Substitutions in an antibody Fv modelled against MPT63

The target is MPT63, a secreted immunogenic protein of Mycobacterium tuberculosis. The modelled site covers several strands and their neighbouring loops, and it mixes small nonpolar patches with polar and charged side chains.

Target sequence: AYPITGKLGSELTMTDTVGQVVLGWKVSDLKSSTAVIPGYPVAGQVWEATATVNAIRGSVTPAVSQFNARTADGINYRVLWQAAGPDTISGATIPQGEQSTGKIYFDVTGPSPTIVAMNNGMEDLLIWEP

Starting Fv: VH: QVQLVQSGAEVKKPGASVKVSCKASGYTFTTSIMEWVRQAPRQGLEWMGEIIPENGQTRLNQKFKDRVTMTRDTSTSTVYMELSSLRSEDTAVYYCARYKGKEALDYWGQGTLVTVSS VL: DIVMTQTPLSLSVTPGQPASISCRSSQSLYNEKNPYSLYWYLHKPGQPPQLLIYEISNRASGVPDRFSGSGSGTDFTLKISRVEAEDVGVYYCMQIAGGPFTFGGGTKVEIK

The two are predicted to dock like this:
């Protein structure tokens, strides 16, 4: 049942609806960032985290747009999915048994986040907290 | 050096339950899936279901779903399969096997013989 | 459930001669998420099953090159170019393309 919650730096596992595809996500190093996001007018402070997706069973197209940085009080800052730097996590499909690592970025316009969450638009799926 | 070590053989009466353990070592227990497969005498291999050790989520063969429970203990790197309402046709060797990446079920436990007799 | 049919049920082979085992599925094993969903195992007496071939055609670590796998769709083949004494056992194909994982009924290989 979702959400699945763990500590920042741990791998959290999810499946597709029927359990045929199994993938793990690890998110670590949530912090303010000096990265420049070309073409995006940043309103606040850029923050970053490092995300790794692991295709445990089946091929995986990472849902990189689903990340939020979140404050303890529940304020969300949506991932800057337009960020196209060389270090940004790829949305390209990865085959079974492979993994992909890259940065995710957030425009933090209010209190500092301490949590990263994946949300599919209806519910939280994975939550990393301190 | 990956190892899956299972609990020992069991003899049960019809209607009882059996719980087989599978202790994993030599790899990161939470980054794979654990499968359960059985083989009755003179029969082929039959998949019973699986557990994701990281979160405890299971996927069970519909044939067994009302009678099988799979659990894990991450602190001891151990998975458990419990089969209830045993029948004589449940006499089989029960295996755990790791699912990891391209190789799927690459390492198997030594097997646990469960004998159901009246 | 996908039914896996193996033929033959048994083989008695002179050492050094080739062997071929067929595995046929009741529906295509192509799956966009897992396109190579066919595996071969050897089950020797007194041992757990041993992975031989993964994803249709790839040999697992330590498996001799006399073993090869091929096929697509619904028809798959395991070949042993020169059967040796240590190859005795029951061979199974397994699919993970859909539903419960299912195995073929097995092919017993013996030395003549």
């Amino acid at each position: 049942a979702y959400p699945i919650t763990g500590k920042l730096g741990s791998e959290l596992t999810m499946t597709d609806t029927v359990g045929q595809v199994v993938l793990g996500w690890k998110v670590s190093d949530l912090k303010s960032s000096t990265a420049v996001i070309p073409g995006y007018p940043v309103a606040g402070q850029v923050w970053e985290a490092t995300a790794t997706v692991n295709a445990i069973r089946g091929s995986v197209t990472p849902a990189v747009s689903q990340f939020n940085a979140r404050t303890a009080d529940g304020i969300n800052y949506r991932v800057l999915w337009q960020a196209a730097g060389p270090d940004t996590i790829s949305g390209a499909t990865i085959p079974q048994g492979e993994q992909s690592t890259g940065k995710i970025y957030f425009d933090v316009t209010g209190p500092s986040p301490t949590i990263v969450a994946m949300n599919n638009g209806m519910e939280d799926l994975l939550i990393w907290e301190p | 050096q990956v190892q899956l070590v299972q609990s020992g053989a069991e003899v049960k009466k019809p209607g009882a339950s059996v719980k087989v353990s599978c202790k994993a070592s030599g790899y990161t227990f939470t980054t794979s899936i654990m499968e359960w497969v059985r083989q009755a005498p003179r029969q082929g291999l039959e998949w019973m279901g699986e557990i994701i050790p990281e979160n405890g989520q299971t996927r069970l063969n519909q044939k067994f779903k009302d009678r099988v429970t799979m659990t894990r203990d991450t602190s001891t790197s151990t998975v458990y399969m419990e089969l209830s309402s045993l029948r004589s046709e449940d006499t089989a060797v029960y295996y755990c096997a790791r699912y990891k990446g391209k190789e799927a079920l690459d390492y198997w436990g030594q097997g646990t013989l469960v004998t159901v007799s009246s | 459930d996908i039914v896996m049919t193996q033929t033959p049920l048994s083989l008695s082979v002179t050492p050094g001669q080739p062997a071929s085992i067929s595995c046929r599925s009741s529906q295509s094993l192509y799956n966009e998420k897992n396109p190579y969903s066919l595996y071969w195992y050897l089950h020797k007496p007194g041992q757990p099953p041993q992975l031989l071939i993964y994803e249709i055609s790839n040999r697992a670590s330590g498996v001799p090159d006399r073993f090869s796998g091929s096929g697509s769709g619904t028809d798959f083949t395991l070949k042993i170019s020169r059967v040796e004494a240590e190859d005795v056992g029951v061979y199974y194909c397994m699919q993970i393309a859909g539903g419960p994982f299912t195995f073929g009924g097995g092919t017993k290989v013996e030395i003549k």

All structures here are predictions, and every statement about binding is computed from them rather than measured. Residues are numbered sequentially along each chain, not by an antibody scheme. Each mutant is built on and compared with the reference, the best design up to that point, which is initially the starting Fv.

Heavy-chain G101K adds a long side chain in CDR-H3, where the glycine backbone hydrogen-bonds to target Ile56 and Gln96. The mutant ranks about level with the reference and is not kept. Lys101 retains the bond to Gln96 and reaches target Asn54 and Gly97, but the bond to Ile56 disappears, along with some packing by heavy-chain Ile33 and Ile52. The gains and losses probably cancel.

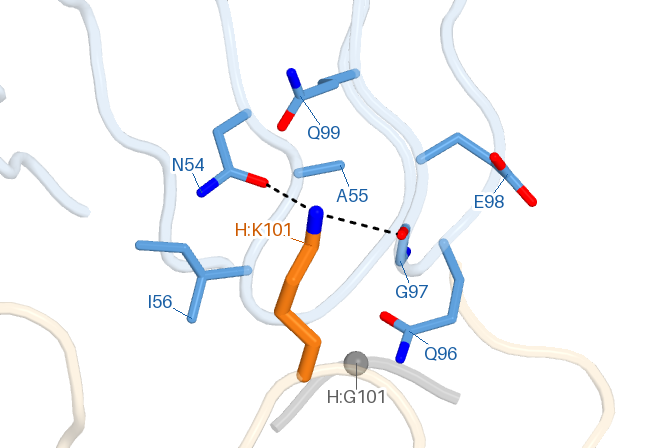
Heavy-chain G101K is shown near target Asn54, Ile56, Gln96 and Gly97, with the old side chain gray, the new one orange and target residues blue. Here and below, any dashes link polar atoms that lie close in one sampled model; a bond that most other predictions lack is treated as absent in the text.

Also in CDR-H3, heavy-chain Y99Q replaces a tyrosine that lies against target Arg57 and Gln96 and hydrogen-bonds to the latter. Predicted binding is far weaker. Gln99 contacts and hydrogen-bonds to Arg57 but leaves Gln96, which also loses its bond to heavy-chain Gly101. The tyrosine appears to span these target residues in a way the smaller amide cannot.

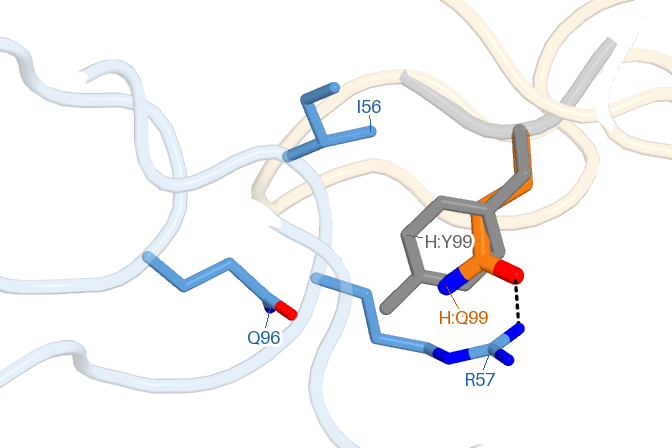
Heavy-chain Y99Q is shown with target Ile56, Arg57 and Gln96.

Heavy-chain Glu54, in CDR-H2, rests on target Leu12 and Thr13 and hydrogen-bonds to the backbone and side chain of Thr13. With E54W, the design ranks far lower. No reliable pose emerges, so the new contacts are unknown. A bulky indole is plausibly a poor replacement for a polar group that sits so close to the strand.

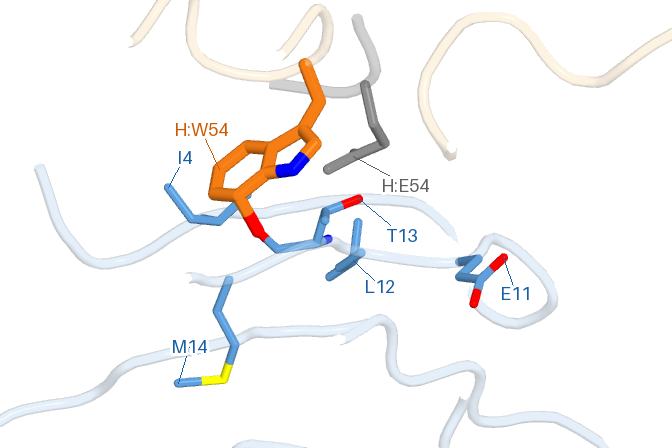
Heavy-chain E54W is shown with target Ile4, Glu11, Leu12 and Thr13.

Heavy-chain E50D, in CDR-H2, is paired with light-chain Y39T, in CDR-L1. Glu50 forms a salt bridge with target Arg57, while Tyr39 only grazes target Gln96. This mutant is predicted to bind much more weakly and cannot be placed on the target with confidence. The shorter aspartate may fall short of Arg57, but its effect cannot be separated from that of removing the tyrosine.

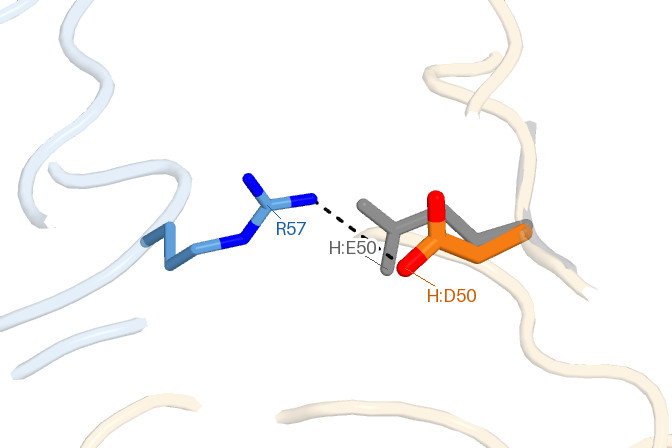
Heavy-chain E50D is shown with target Arg57, with the old binder superimposed on the new pose.

In CDR-H1, heavy-chain E35V replaces another glutamate that forms a salt bridge with target Arg57. The mutant ranks lower. Val35 makes no lasting contact with the target, and heavy-chain Asn55 no longer rests on target Ile4. The likely cost is the loss of a negative charge beside the arginine.

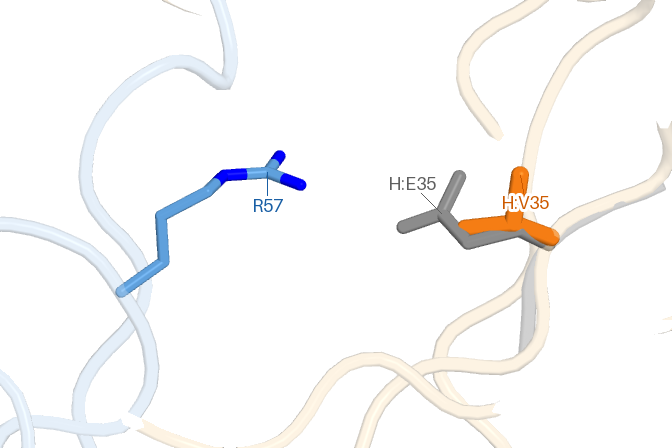
Heavy-chain E35V is shown with target Arg57.

Light-chain N34F and A97V are introduced together. Asn34, in CDR-L1, touches target Gly58, and the backbone of Ala97, in CDR-L3, hydrogen-bonds to target Gln20. The mutant is predicted to bind more tightly and becomes the reference. Phe34 spreads across target Gln20, Val21, Arg57 and Gly58, Val97 keeps the backbone bond, and light-chain Gly98 adds its own to Gln20. Broader packing by the ring could contribute, as could a loop steadied by valine, but the pair does not reveal each one's share.

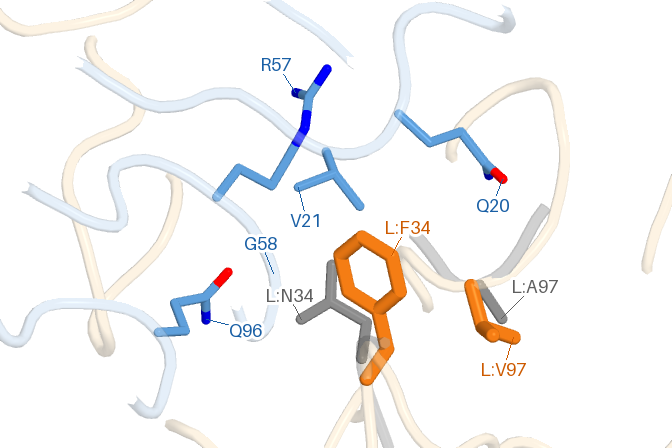
Light-chain N34F and A97V are shown with target Gln20, Val21, Arg57 and Gly58.

Heavy-chain I52Y places an aromatic ring in CDR-H2, where isoleucine sits against target Thr13 and Val22. It ranks far below the reference. Tyr52 keeps Val22 and reaches target Thr15 and the Gly19 backbone, but it leaves Thr13. Heavy-chain Glu54 also loses its packing on Thr13 and its bond to that backbone, suggesting that the ring disturbs the seating of the loop.

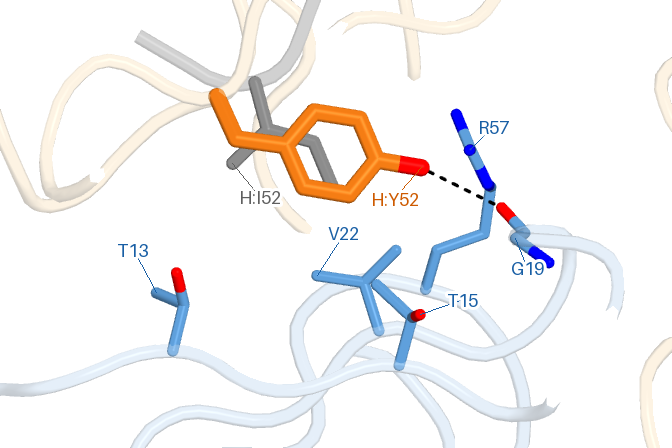
Heavy-chain I52Y is shown with target Thr13, Thr15, Gly19 and Val22.

Light-chain K33N alters a CDR-L1 lysine that touches target Val21 and pairs backbone to backbone with target Ser59. Predicted binding is essentially unchanged, and the reference stands. Asn33 preserves those contacts and adds hydrogen bonding to Ser59, which may do little more than replace bonds to water.

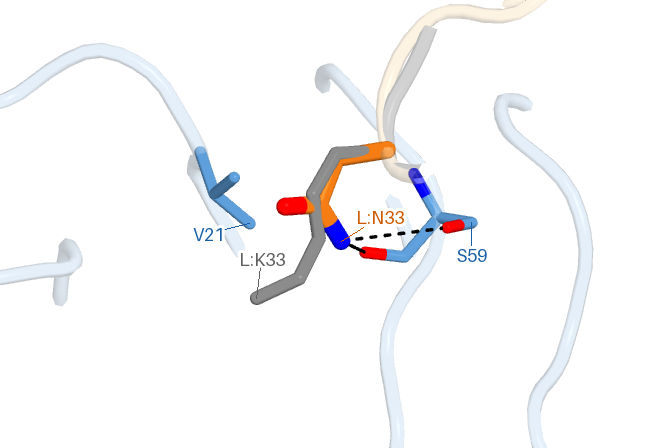
Light-chain K33N is shown with target Val21 and Ser59.

Light-chain F34Q exchanges the ring lying over target Gln20, Val21, Arg57 and Gly58 for a flexible amide. The mutant ranks about the same, so Phe34 stays. Gln34 retains the contact with Gly58 and hydrogen-bonds to target Gln96. That polar contact may compensate for the lost packing, and an aromatic ring does not seem essential here.

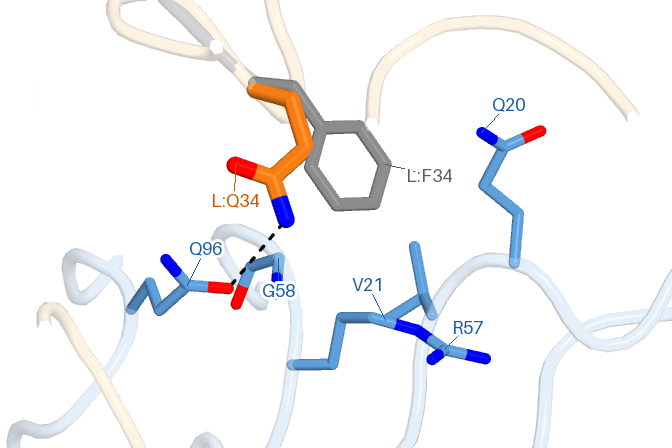
Light-chain F34Q is shown with target Gln20, Val21, Arg57, Gly58 and Gln96.

Heavy-chain I52H puts an imidazole in place of the isoleucine that contacts target Thr13 and Val22. The mutant is predicted to bind far more weakly. His52 touches only Val22, heavy-chain Glu54 loses its bond to the Thr13 backbone, and heavy-chain Ile33 comes away from target Ile56 and Arg57. Together with the tyrosine result, this suggests that a branched aliphatic side chain fits here better than a flat ring.

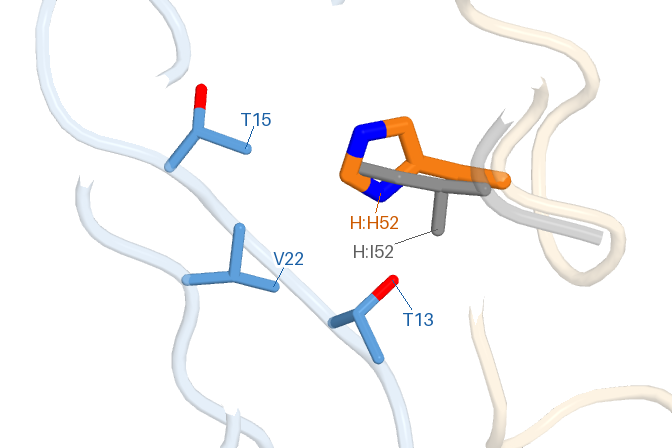
Heavy-chain I52H is shown with target Thr13, Thr15 and Val22.

Heavy-chain E35Y substitutes tyrosine for the CDR-H1 glutamate paired with target Arg57. It ranks lower than the reference. Tyr35 hydrogen-bonds to Arg57, and new contacts appear elsewhere, including a salt bridge between light-chain Lys33 and target Asp16. Since valine also ranks lower, the charge of Glu35 probably supplies something that a neutral hydrogen bond does not.

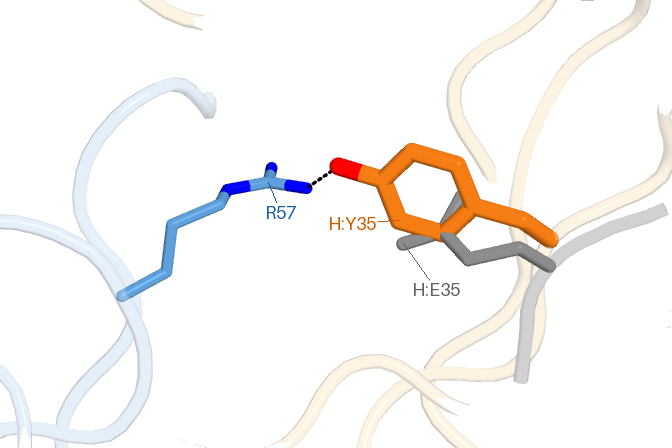
Heavy-chain E35Y is shown with target Arg57.

With light-chain F34T, a short, branched residue replaces the phenylalanine that covers target Gln20, Val21, Arg57 and Gly58. Modelled binding weakens. Thr34 hydrogen-bonds to Gln20 but gives up the ring's packing. Because glutamine is tolerated, the shortfall is more likely one of reach than of polarity.

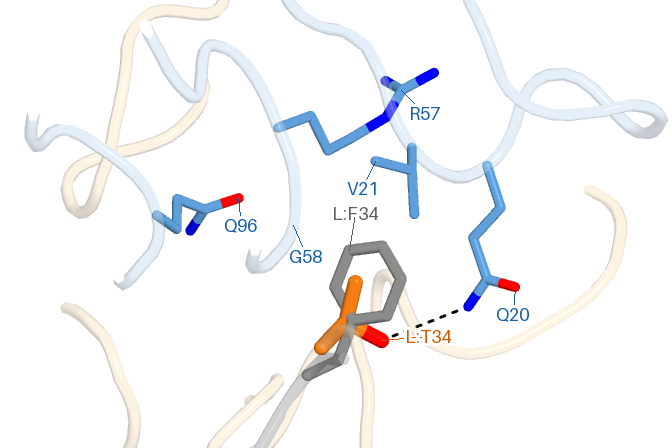
Light-chain F34T is shown with target Gln20, Val21, Arg57 and Gly58.

Light-chain K33D reverses the charge of the residue that meets target Val21 and the Ser59 backbone. The ranking hardly moves, and lysine is retained. Asp33 maintains those contacts, while backbone bonding to target Gln20 shifts from light-chain Val97 and Gly98 to Ile96. The similar results for lysine, asparagine and aspartate imply that this position works mainly through its backbone.

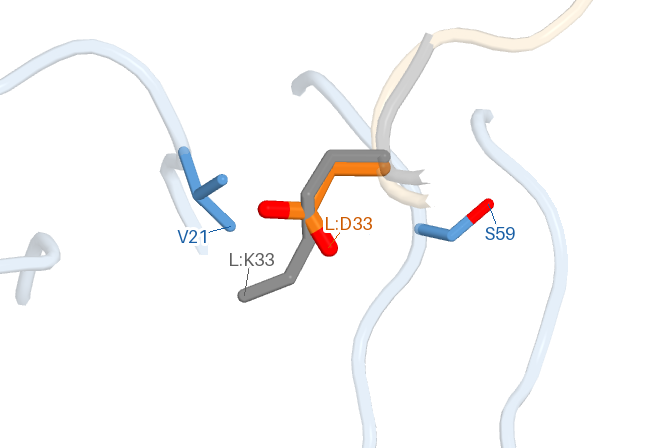
Light-chain K33D is shown with target Val21 and Ser59.

Heavy-chain T31S removes a methyl group from a CDR-H1 residue in marginal contact with target Glu11 and Ile56. The mutant ranks slightly higher and is carried forward as the reference. Ser31 is just as peripheral, so the contacts do not explain the small gain.

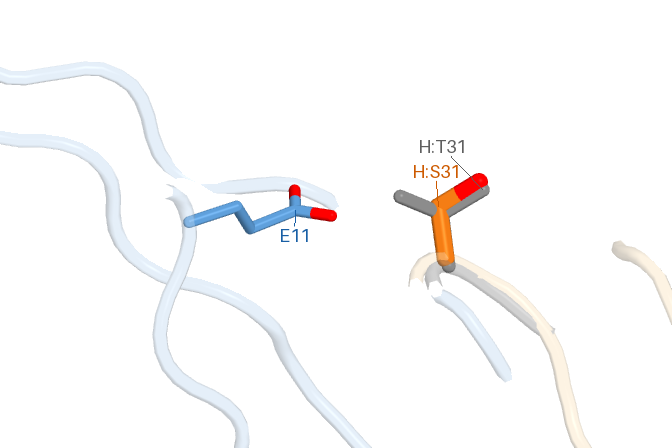
Heavy-chain T31S is shown with target Glu11.

Light-chain G99A adds a methyl group in CDR-L3, where glycine only brushes target Gln20. Binding is predicted to be slightly tighter, making this the new reference. Ala99 remains at the edge of Gln20, but heavy-chain Ser31 now hydrogen-bonds to target Glu11, and heavy-chain Arg59 to target Gln20 and the Gly19 backbone. Light-chain Gly98 loses its bond to Gln20. Alanine may act indirectly by restricting the loop's conformation.

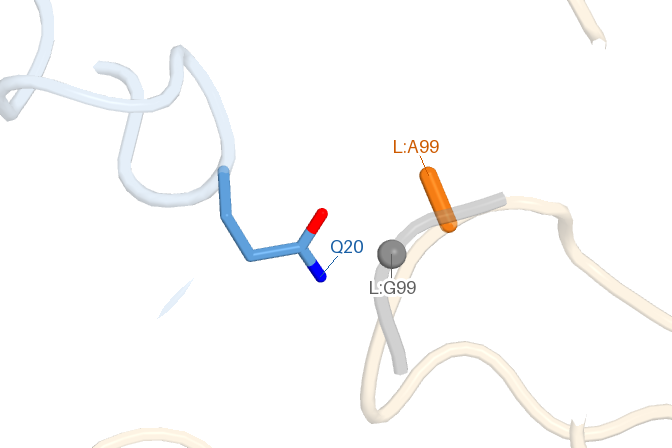
Light-chain G99A is shown with target Gln20.

Heavy-chain R59G and K102Y change CDR-H2 and CDR-H3 at once. Arg59 lies against and hydrogen-bonds to target Gly19 and Gln20, though its charge is close to that of target Arg57. Lys102 bonds to the backbone of target Gln96 and forms a salt bridge with target Glu98. The combination ranks lower. Gly59 has no persistent contact, Tyr102 only skims target Gln96 and Gly97, and the backbones of light-chain Ile96 and Val97 release Gln20. Any relief of charge repulsion is apparently outweighed, although neither substitution can be singled out.

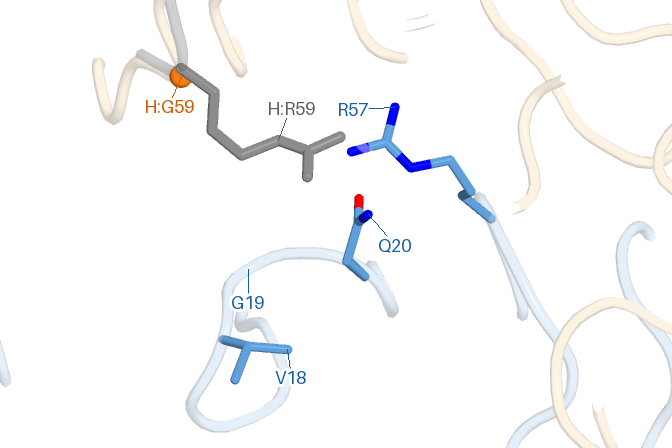
Heavy-chain R59G is shown with target Val18, Gly19, Gln20 and Arg57.

Heavy-chain E54Q neutralizes the glutamate that rests on target Leu12 and Thr13 and bonds to the Thr13 backbone. The mutant is predicted to bind more tightly and replaces the reference. Gln54 makes the same contacts, so these alone do not account for the gain. An amide may be cheaper to remove from water, or may avoid repulsion from nearby target Glu11, while preserving a shape that tryptophan does not.

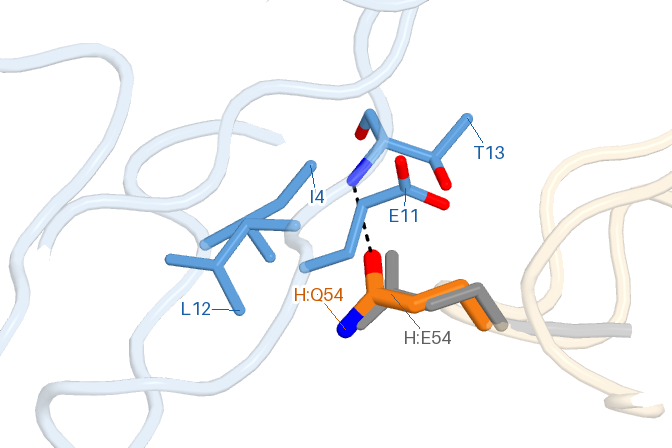
Heavy-chain E54Q is shown with target Ile4, Glu11, Leu12 and Thr13.

Heavy-chain K102R keeps the positive charge of the lysine that engages target Glu98 and the Gln96 backbone. It ranks on a par with the reference and is not adopted. Arg102 has only glancing contact with target Gln96 and Gly97, and light-chain Tyr39 loses its bond to Gln96, while the backbone of light-chain Glu32 gains a bond to target Ser59. The salt bridge to Glu98 therefore seems dispensable.

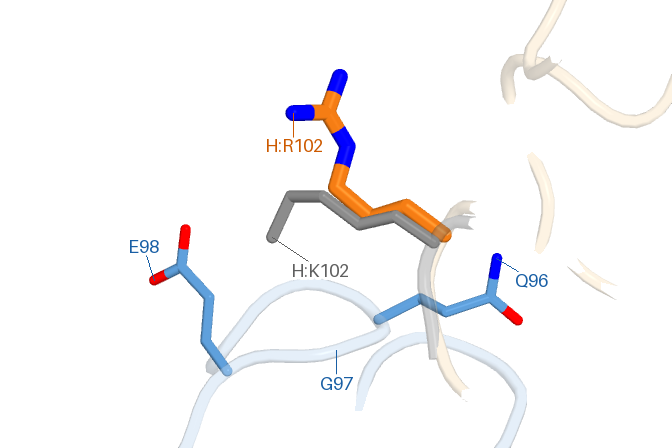
Heavy-chain K102R is shown with target Gln96, Gly97 and Glu98.

The best design overall carries heavy-chain T31S and E54Q with light-chain N34F, A97V and G99A. It ranks far higher than the starting Fv, and its interface is predicted with confidence.

Final Fv: VH: QVQLVQSGAEVKKPGASVKVSCKASGYTFTSSIMEWVRQAPRQGLEWMGEIIPQNGQTRLNQKFKDRVTMTRDTSTSTVYMELSSLRSEDTAVYYCARYKGKEALDYWGQGTLVTVSS VL: DIVMTQTPLSLSVTPGQPASISCRSSQSLYNEKFPYSLYWYLHKPGQPPQLLIYEISNRASGVPDRFSGSGSGTDFTLKISRVEAEDVGVYYCMQIVGAPFTFGGGTKVEIK

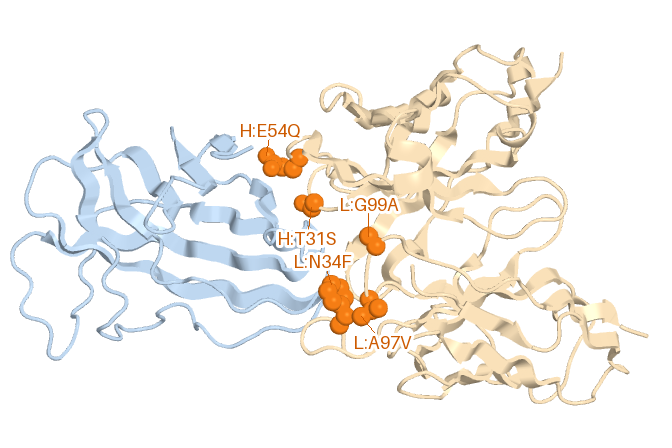
The final complex is shown with the target pale blue, the binder pale orange and the side chains that differ from the start as orange spheres.

The predictions favor a binder that surrounds target Arg57 with acidic and packing side chains. Glutamates at heavy-chain 35 and 50 supply the charge, with the clearer evidence for position 35, while heavy-chain Ile33 and light-chain Phe101 lie against the arginine and heavy-chain Tyr99 links it to target Gln96. Along the strand containing target Thr13, they favor a branched aliphatic residue at heavy-chain 52 and a neutral, glutamine-sized polar residue at heavy-chain 54. Light-chain 34 is best served by a side chain with reach, such as phenylalanine or glutamine, in a design that also has light-chain Val97. Serine at heavy-chain 31 and alanine at light-chain 99 bring small predicted gains, whereas light-chain 33 tolerates either charge and heavy-chain 102 accepts lysine or arginine.

The changes to avoid, according to these models, are rings at heavy-chain 52, tryptophan at heavy-chain 54, loss of the charge at heavy-chain 35 or the tyrosine at heavy-chain 99, and threonine at light-chain 34. Heavy-chain E50D with light-chain Y39T is also disfavored, as is heavy-chain R59G with K102Y. At this site, extra hydrogen bonds are not expected to make up for losing the fit around target Thr13 and Arg57.